Notes on a minibinder for a thioesterase-domain protein: reading substitutions one at a time

The target is a thioesterase domain-containing protein from a member of the Planctomycetota, a bacterial phylum. Thioesterases are enzymes that cleave thioester bonds. The sequence used here may be only one domain of the full protein.

Target sequence: MAFRRDPKTPAMTTDLPQHVFRLRVRYDECDPMGLVHHSNYLRYFEIGRTEFLRSSGGRYREVEEAGLYVVVVHIDCRYRASARYDDEIDIVTRIAKITAAKIIHEYEIRRGDEVLVQATVTLAVIDKTGRLQRVPEALLT

The binder is a minibinder, a small protein of 66 residues.

Starting design: GNYDFSFSIDGPLFFLGDNLDKLIRAIRAAVDKGLDDEELERVPEEFEAEAKKEGIPFRLTIEVLQ

Modelled complex:
Amino acid sequence: MAFRRDPKTPAMTTDLPQHVFRLRVRYDECDPMGLVHHSNYLRYFEIGRTEFLRSSGGRYREVEEAGLYVVVVHIDCRYRASARYDDEIDIVTRIAKITAAKIIHEYEIRRGDEVLVQATVTLAVIDKTGRLQRVPEALLT
Amino acid sequence: GNYDFSFSIDGPLFFLGDNLDKLIRAIRAAVDKGLDDEELERVPEEFEAEAKKEGIPFRLTIEVLQ
């Protein structure tokens, strides 16, 4: 048996801050074959990072009320297997790195022990005029 | 299988709006049709051209995994 690991998908580590959010896949998240639409995984990532910040006492809404907006500026997404209608999945969000200008998250979507989707997402912060800003302390979890 | 693929986007995703879903569906369709690497590399061209017209830095790459 020959299985080649995709070198562009980073292995997830367990020593970085992380959060797990569990949800059940709903029918309207799926195509007619009962498989989650590929783009809907990006919405799962958004849910995961939102709940991660919430678990630390923060709120993206409060950052936005201060005139700062978190935007995705890079994504690498790997679809290894499909989630299906009525699956219970775990959205794992890990903070891989925070710099003065960017936040890098790693995501996994799991069904039990099976990894379905992996992603790395880079976030930046902009103001109302679209200009890049430093990552505010409120996002340093 | 058709779920063994990846994509990468460099650029601000918020400028795509509803086109992000359309793009990912186009990638899925191209992978499902078994398009070769040259054909897959053409999928992002129209989206990259649109971003260029708007003055937005945007690059998409697609890889079929084994």

The site on the target has two parts. One is a strand running from V71 to Y79, whose side chains alternate between greasy ones (V71, V73, I75) and polar or charged ones (H74, D76, R78). The other is a short helical stretch with H38, S39 and L42, preceded by H37 in a loop. The binder answers with two elements of its own. Its first strand, roughly D4 to D10, lies along the target strand, and the backbones of F5, F7 and I9 hydrogen-bond with those of the target's Y79, C77 and I75. Its first helix sets L20, D21, I24, R25 and R28 against the target's helical stretch.

Every structure and every binding effect described below is a computational prediction, not a laboratory measurement. Each candidate is compared with the reference, meaning the best design so far, and replaces it only if it is predicted to be better. Each paragraph describes the old residue first, so there is time to guess before reading on.

1. The first candidate carries I9M. In the reference, the binder's I9 sits mid-strand, packs against the target's I75, and hydrogen-bonds through its backbone to I75 and H74. The predicted effect is negative, and the reference stands. The model gives no reliable placement for M9, so its new contacts cannot be read. Methionine is also greasy but longer and more flexible, and it probably fills this spot less neatly.

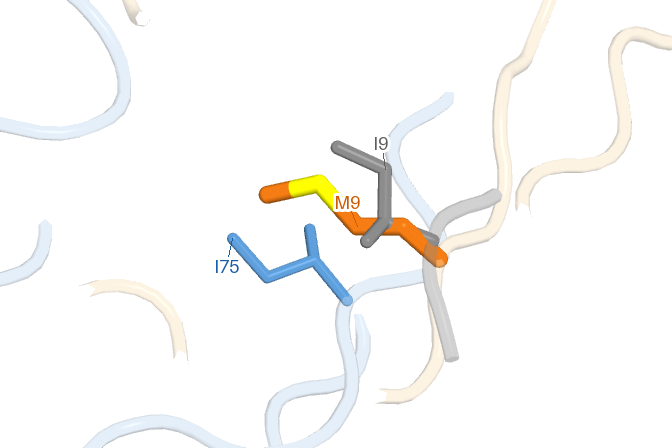
Close-up of I9M, with the old side chain in gray, the new one in orange and the target's I75 in blue. In every panel, a dashed line is a polar contact in that particular model; the discussion ignores those that don't recur across predictions.

2. This candidate carries F14Q. The binder's F14 lies in the loop after the first strand and rests on the target's V71. Predicted affinity decreases, and the reference is kept. The new side chain has no trustworthy position in the model. A likely reason is polarity: glutamine offers an amide where the valine had a greasy ring for company.

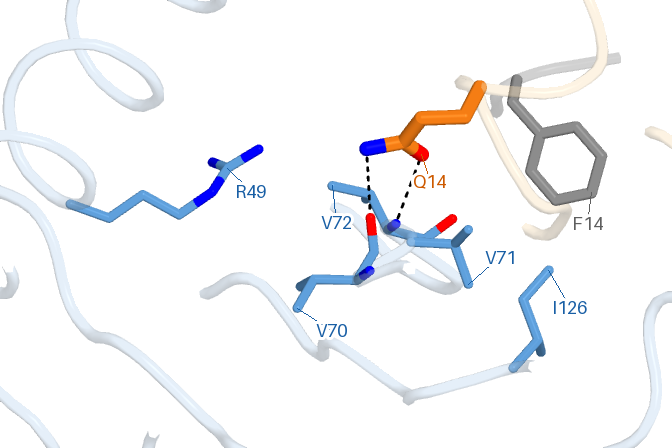
Close-up of F14Q with the target's R49, V70, V71, V72 and I126.

3. Two substitutions come together here, F7M/L65E. The binder's F7, in the first strand, packs on the target's C77 and Y79 and pairs with C77 through its backbone. L65, in the second strand, only grazes the target's R78. The candidate comes out behind in the prediction and is dropped. Neither new residue is placed with confidence, and the pair cannot be separated. One possible factor is that methionine lacks the aromatic ring that F7 sets against Y79.

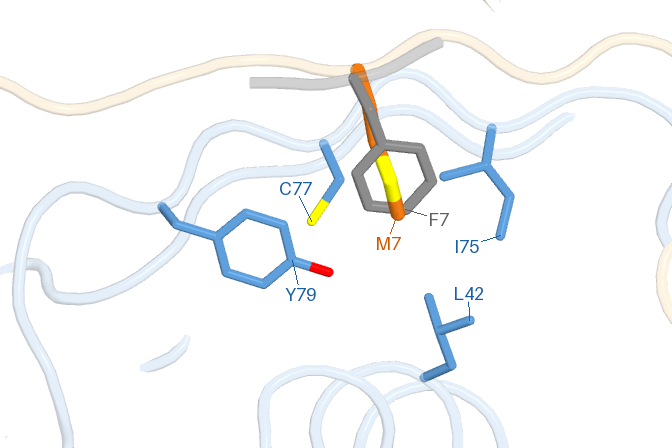
Close-up of F7M with the target's L42, I75, C77 and Y79.

4. The next candidate is I24V/L65F. I24 sits on the binder's first helix and packs on the target's H38, S39 and L42, while L65 makes its slight contact with R78. The prediction shows essentially no change, so the reference stays. V24 keeps H38 and S39 but no longer reaches L42, as expected of a smaller side chain. F65 packs on the target's P7 and R78, and the binder's D4 forms a salt bridge with R78. Losses and gains may offset each other, but the pair does not show which matters.

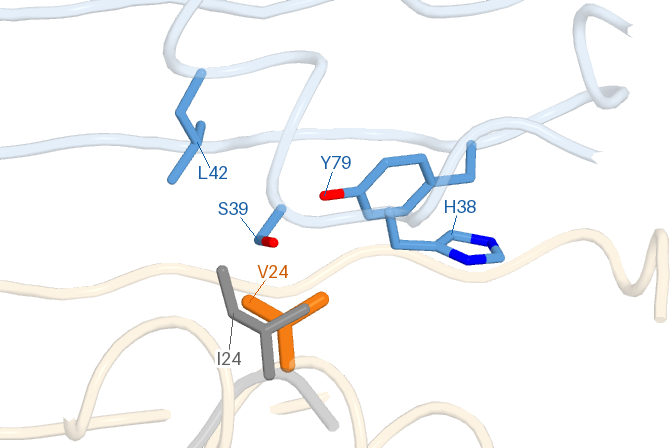
Close-up of I24V with the target's H38, S39, L42 and Y79.

5. This candidate joins F5L/L20F. The binder's F5, early in the first strand, packs on the target's H38 and Y79 and pairs with Y79 through its backbone. L20, on the first helix, packs on L42. Predicted affinity decreases, and the reference is unchanged. The model cannot settle either new side chain, so the contacts do not say which substitution does the harm.

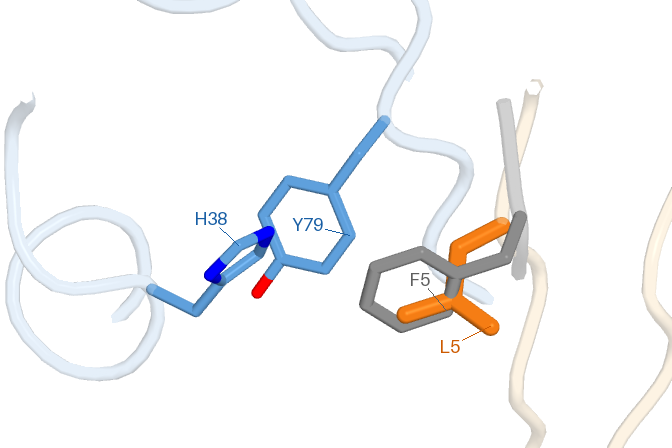
Close-up of F5L with the target's H38 and Y79.

6. Here the substitutions are L65F/Q66M, at the binder's C-terminal end. L65 has its marginal contact with the target's R78, and Q66 has no steady contact at all. The predicted effect is neutral, and the reference remains. F65 now packs on R78, M66 still touches nothing consistently, and D4 again forms a salt bridge with R78. The binder also shifts in its modelled position, so the added contacts are not a simple bonus.

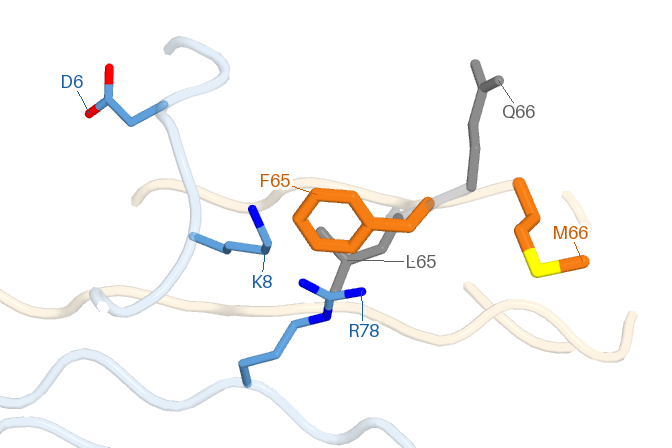
Close-up of L65F and Q66M with the target's D6, K8 and R78.

7. The candidate is I9V, at the position already seen in paragraph 1, where isoleucine packs on the target's I75. It comes out behind in the prediction, and the reference holds. V9 has no dependable placement. Valine is slightly smaller than isoleucine, so it may fill the space beside I75 less well.

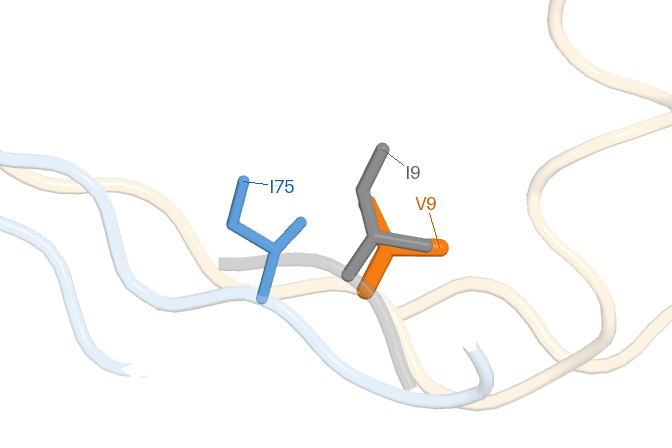
Close-up of I9V with the target's I75.

8. Two glycines arrive together in D10G/F14G. The binder's D10 hydrogen-bonds to the target's H74, and F14 packs on V71. The predicted effect is negative, and the reference stays. The new arrangement is not modelled with confidence. Glycine has no side chain beyond a hydrogen, so it can replace neither the acid's hydrogen bond nor the ring's greasy surface, though the share of each loss is unknown.

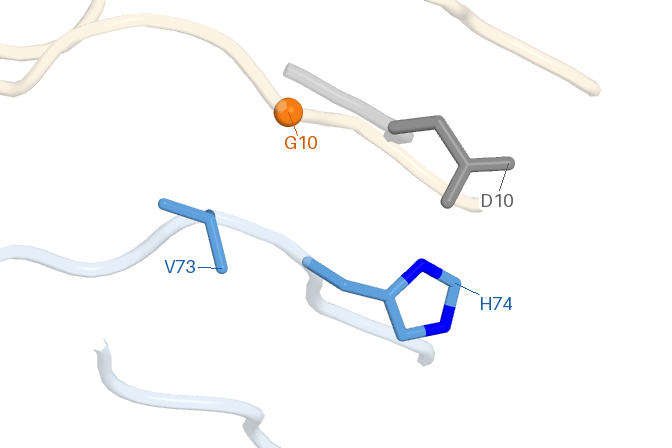
Close-up of D10G, laid onto the earlier design's pose, with the target's V73 and H74.

9. This candidate has F7I alone. F7 packs on the target's C77 and Y79, with its backbone paired to C77. Predicted affinity falls, and the reference is retained. I7 is not placed reliably. Isoleucine is greasy, so polarity is not the issue; the likelier loss is the broad aromatic ring that faces Y79.

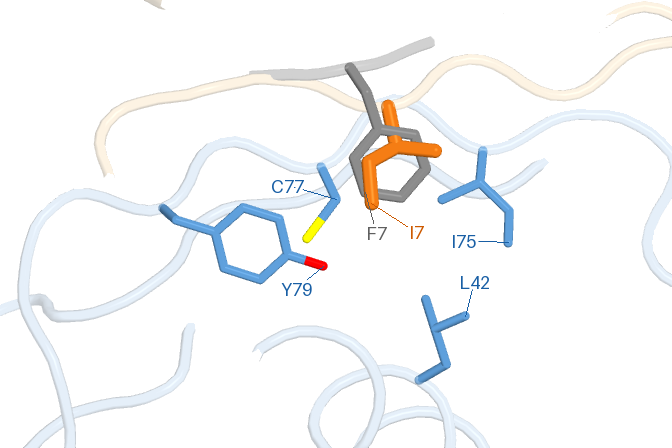
Close-up of F7I with the target's L42, I75, C77 and Y79.

10. The candidate is F5Y/F7K, two neighbors on the same face of the binder's first strand. F5 packs on the target's H38 and Y79, and F7 on C77 and Y79. In the prediction it falls far behind the reference, which stands. Neither new side chain has a clear position. Lysine puts a positive charge where a greasy ring was, a plausible cause, but the result does not isolate it from F5Y.

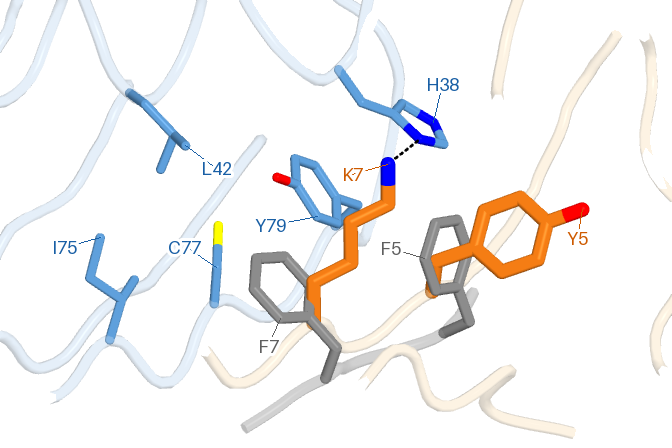
Close-up of F5Y and F7K with the target's H38, L42, I75, C77 and Y79.

11. Here the substitution is R25E, on the binder's first helix, where R25 hydrogen-bonds to the target's H37. Predicted affinity increases, and this candidate becomes the new reference. The side chain of E25 hydrogen-bonds to the backbone of H38 and S39 instead. The acidic group probably suits that stretch of backbone better than arginine's positive charge does.

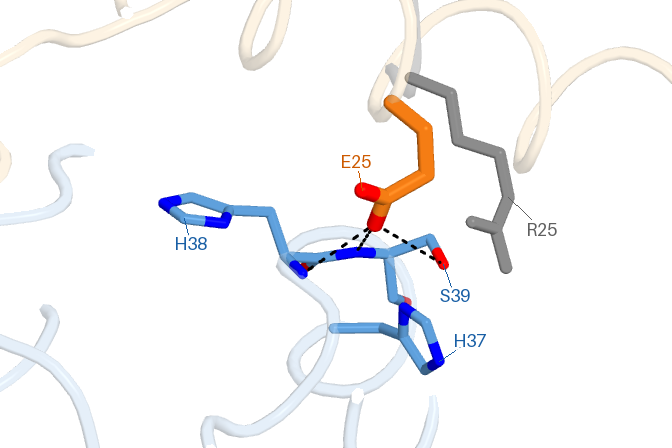
Close-up of R25E with the target's H37, H38 and S39.

12. The candidate adds F15L to the reference that now holds E25. F15 is in the loop beside F14 and has no steady contact with the target. It comes out far ahead in the prediction and becomes the reference. L15 does not touch the target either. Elsewhere, D4 gains a salt bridge with R78, F7 reaches I75 and L13 reaches V73, while S8 loses a hydrogen bond to the backbone of I75 and I9 no longer packs on I75. The effect must be indirect; perhaps a smaller side chain lets the binder settle differently, but the contacts do not prove it.

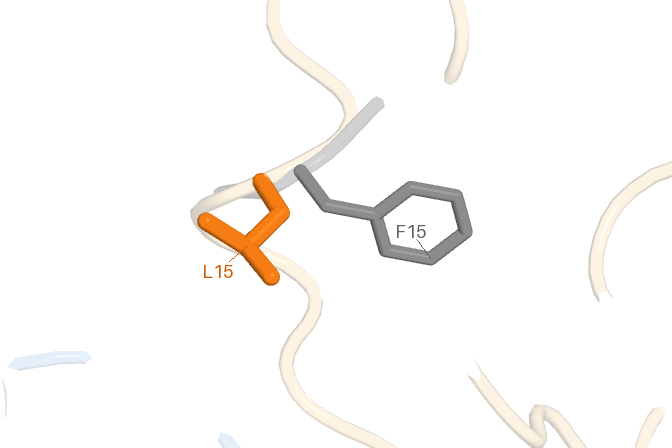
Close-up of F15L, where no target residue is close enough to be drawn.

13. Next comes E25T/R28S on the binder's first helix. E25 hydrogen-bonds to S39 and to the backbone of H38 and S39, and R28 packs on H38. The prediction barely moves, so the reference is not replaced. T25 hardly meets S39, S28 both packs on and hydrogen-bonds to H38, and the salt bridge from D4 to R78 disappears. The new hydrogen bond may make up for some of what is lost, though the pair leaves this open.

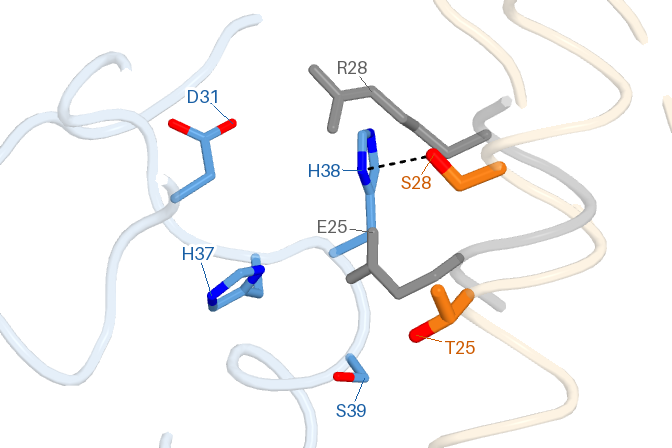
Close-up of E25T and R28S with the target's D31, H37, H38 and S39.

14. This candidate carries L13I/L65H. The binder's L13, in the loop after the first strand, packs on the target's V72, V73 and I75 and pairs with V72 through its backbone; L65 packs on R78. The predicted effect is positive, and the candidate becomes the reference. I13 keeps all of those contacts and adds H74, H65 still packs on R78, and the backbone of F14 now hydrogen-bonds with that of V72. Isoleucine is as greasy as leucine and plausibly suits the valines, but the credit cannot be divided between the two substitutions.

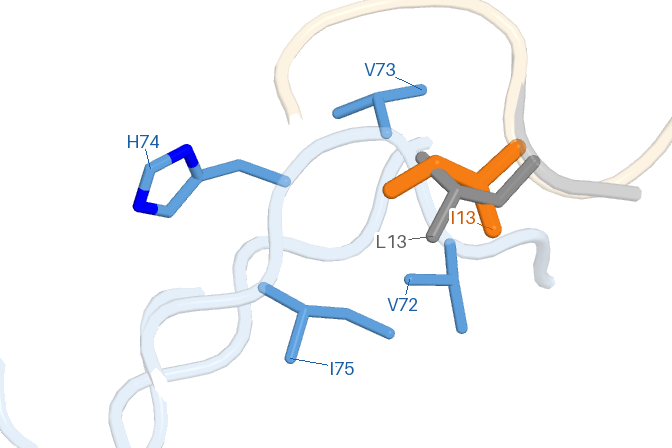
Close-up of L13I with the target's V72, V73, H74 and I75.

15. F5L returns, this time alone. F5 still packs on the target's H38 and Y79 and pairs with Y79. Predicted affinity decreases sharply, and the reference stays. Now the new contacts can be read: L5 keeps Y79 and the backbone pairing but loses H38, while E25 packs on H37. The missing aromatic ring is the likely cause.

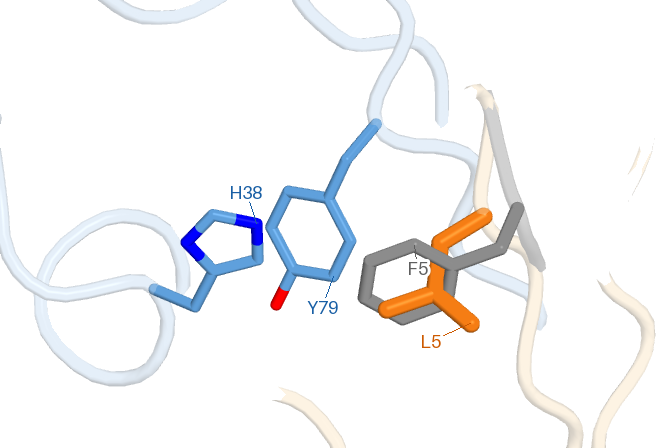
Close-up of F5L with the target's H38 and Y79.

16. The candidate is S6W/P12N. The binder's S6, in the first strand, packs on the target's R78, and P12, in the following loop, lightly touches V72. The predicted effect is strongly negative, and the reference is kept. Neither new residue is placed with confidence. Tryptophan is far bulkier than serine and may not fit against the target strand, but P12N could also contribute.

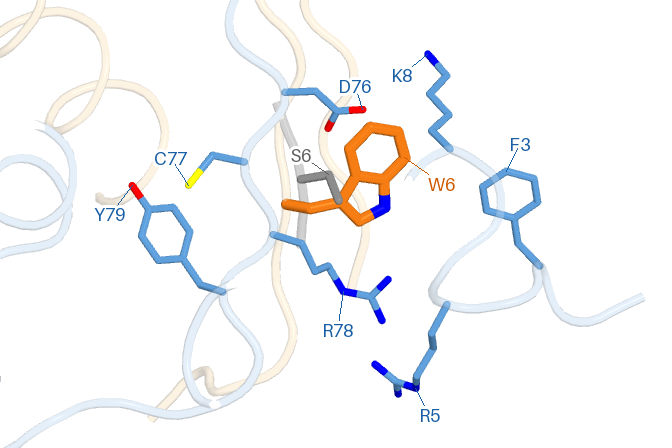
Close-up of S6W with the target's F3, R5, K8, D76, C77, R78 and Y79.

17. I9V is tried again on the improved reference, where I9 hydrogen-bonds through its backbone to the target's I75 and H74. It comes out behind in the prediction once more, and the reference holds. V9 keeps the same backbone hydrogen bonds, so the listed contacts do not explain the drop. The slightly smaller side chain remains a possible reason.

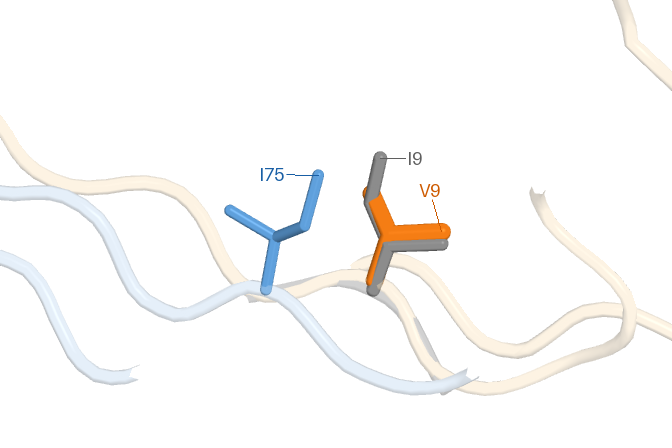
Close-up of I9V with the target's I75.

18. This candidate joins F5Y/F58L. F5 packs on the target's H38 and Y79 and pairs with Y79; F58, in a loop, has no steady target contact. Predicted affinity increases, and the candidate becomes the reference. Y5 keeps what F5 had and adds a hydrogen bond to H38, while I13 loses its backbone hydrogen bond with V72. Tyrosine keeps the ring and adds a polar hydroxyl, which may help beside a histidine. L58 still touches nothing on the target, and its share is unknown.

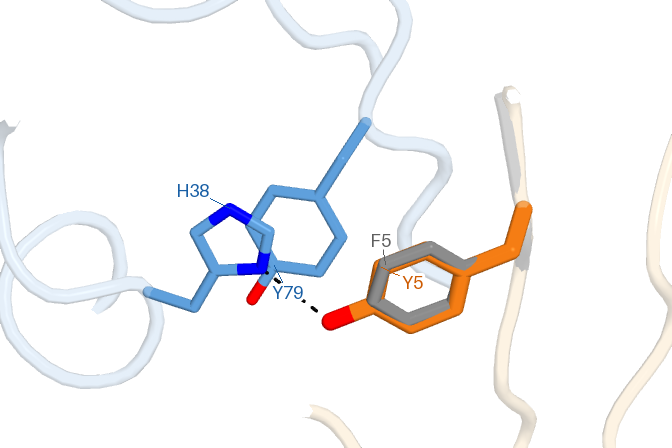
Close-up of F5Y with the target's H38 and Y79.

19. The candidate is P12I/R28K. P12 brushes the target's V72, and R28 packs on H38. It falls far behind in the prediction, and the reference stands. I12 has no steady contact, K28 still packs on H38 and keeps the positive charge, and F14 loses its backbone hydrogen bond with V72. These modest changes do not account for so large a drop.

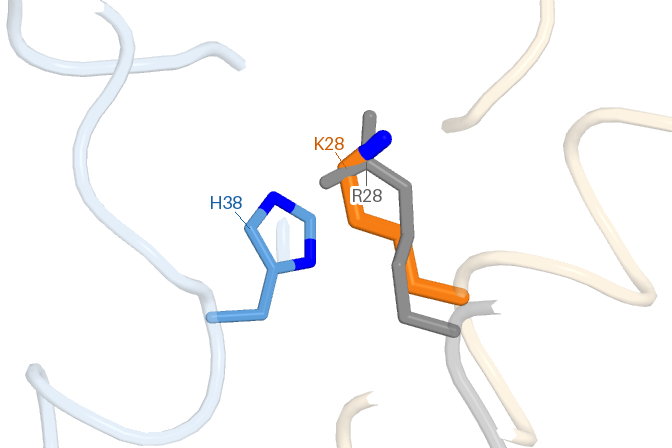
Close-up of R28K with the target's H38.

The best design is therefore the reference from paragraph 18, which carries F5Y, L13I, F15L, R25E, F58L and L65H and is predicted to bind far better than the starting design.

Final design: GNYDYSFSIDGPIFLLGDNLDKLIEAIRAAVDKGLDDEELERVPEEFEAEAKKEGIPLRLTIEVHQ

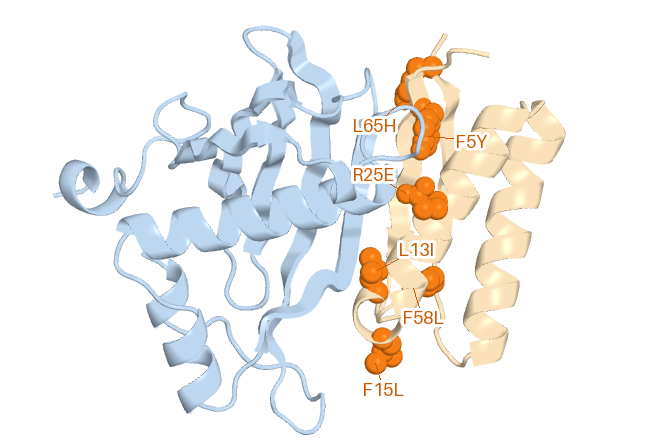
The whole final complex, with the target in pale blue, the binder in pale orange and the side chains that differ from the start as orange spheres.

What does this target want from a binder, as far as the predictions go? Along the target strand, they favor a binder strand that pairs backbone to backbone and carries aromatic rings at positions 5 and 7. Leucine at 5 does badly even alone, and tyrosine there does well when paired with F58L. At 7, isoleucine alone is worse, and methionine and lysine appear only in losing pairs. Position 9 favors isoleucine over both methionine and valine. Position 14 favors a greasy ring near V71, since glutamine loses there. Isoleucine at 13 belongs to a winning pair, so its own value is likely but unproven.

Facing the target's helical stretch, glutamate at 25 is favored over arginine. Threonine there costs little when R28S comes with it, so the acid may not be indispensable. Valine at 24 appears tolerable, again only within a pair. Near R78, histidine at 65 sits in a winning pair and phenylalanine in neutral ones, while D4 can supply a negative charge.

The predictions advise against trading the strand's aromatic rings for smaller or charged side chains, and they urge caution with a bulky residue at 6 or changes at P12, whose effects were never isolated. F15L adds a last lesson: a residue that never touches the target can still matter greatly to predicted binding.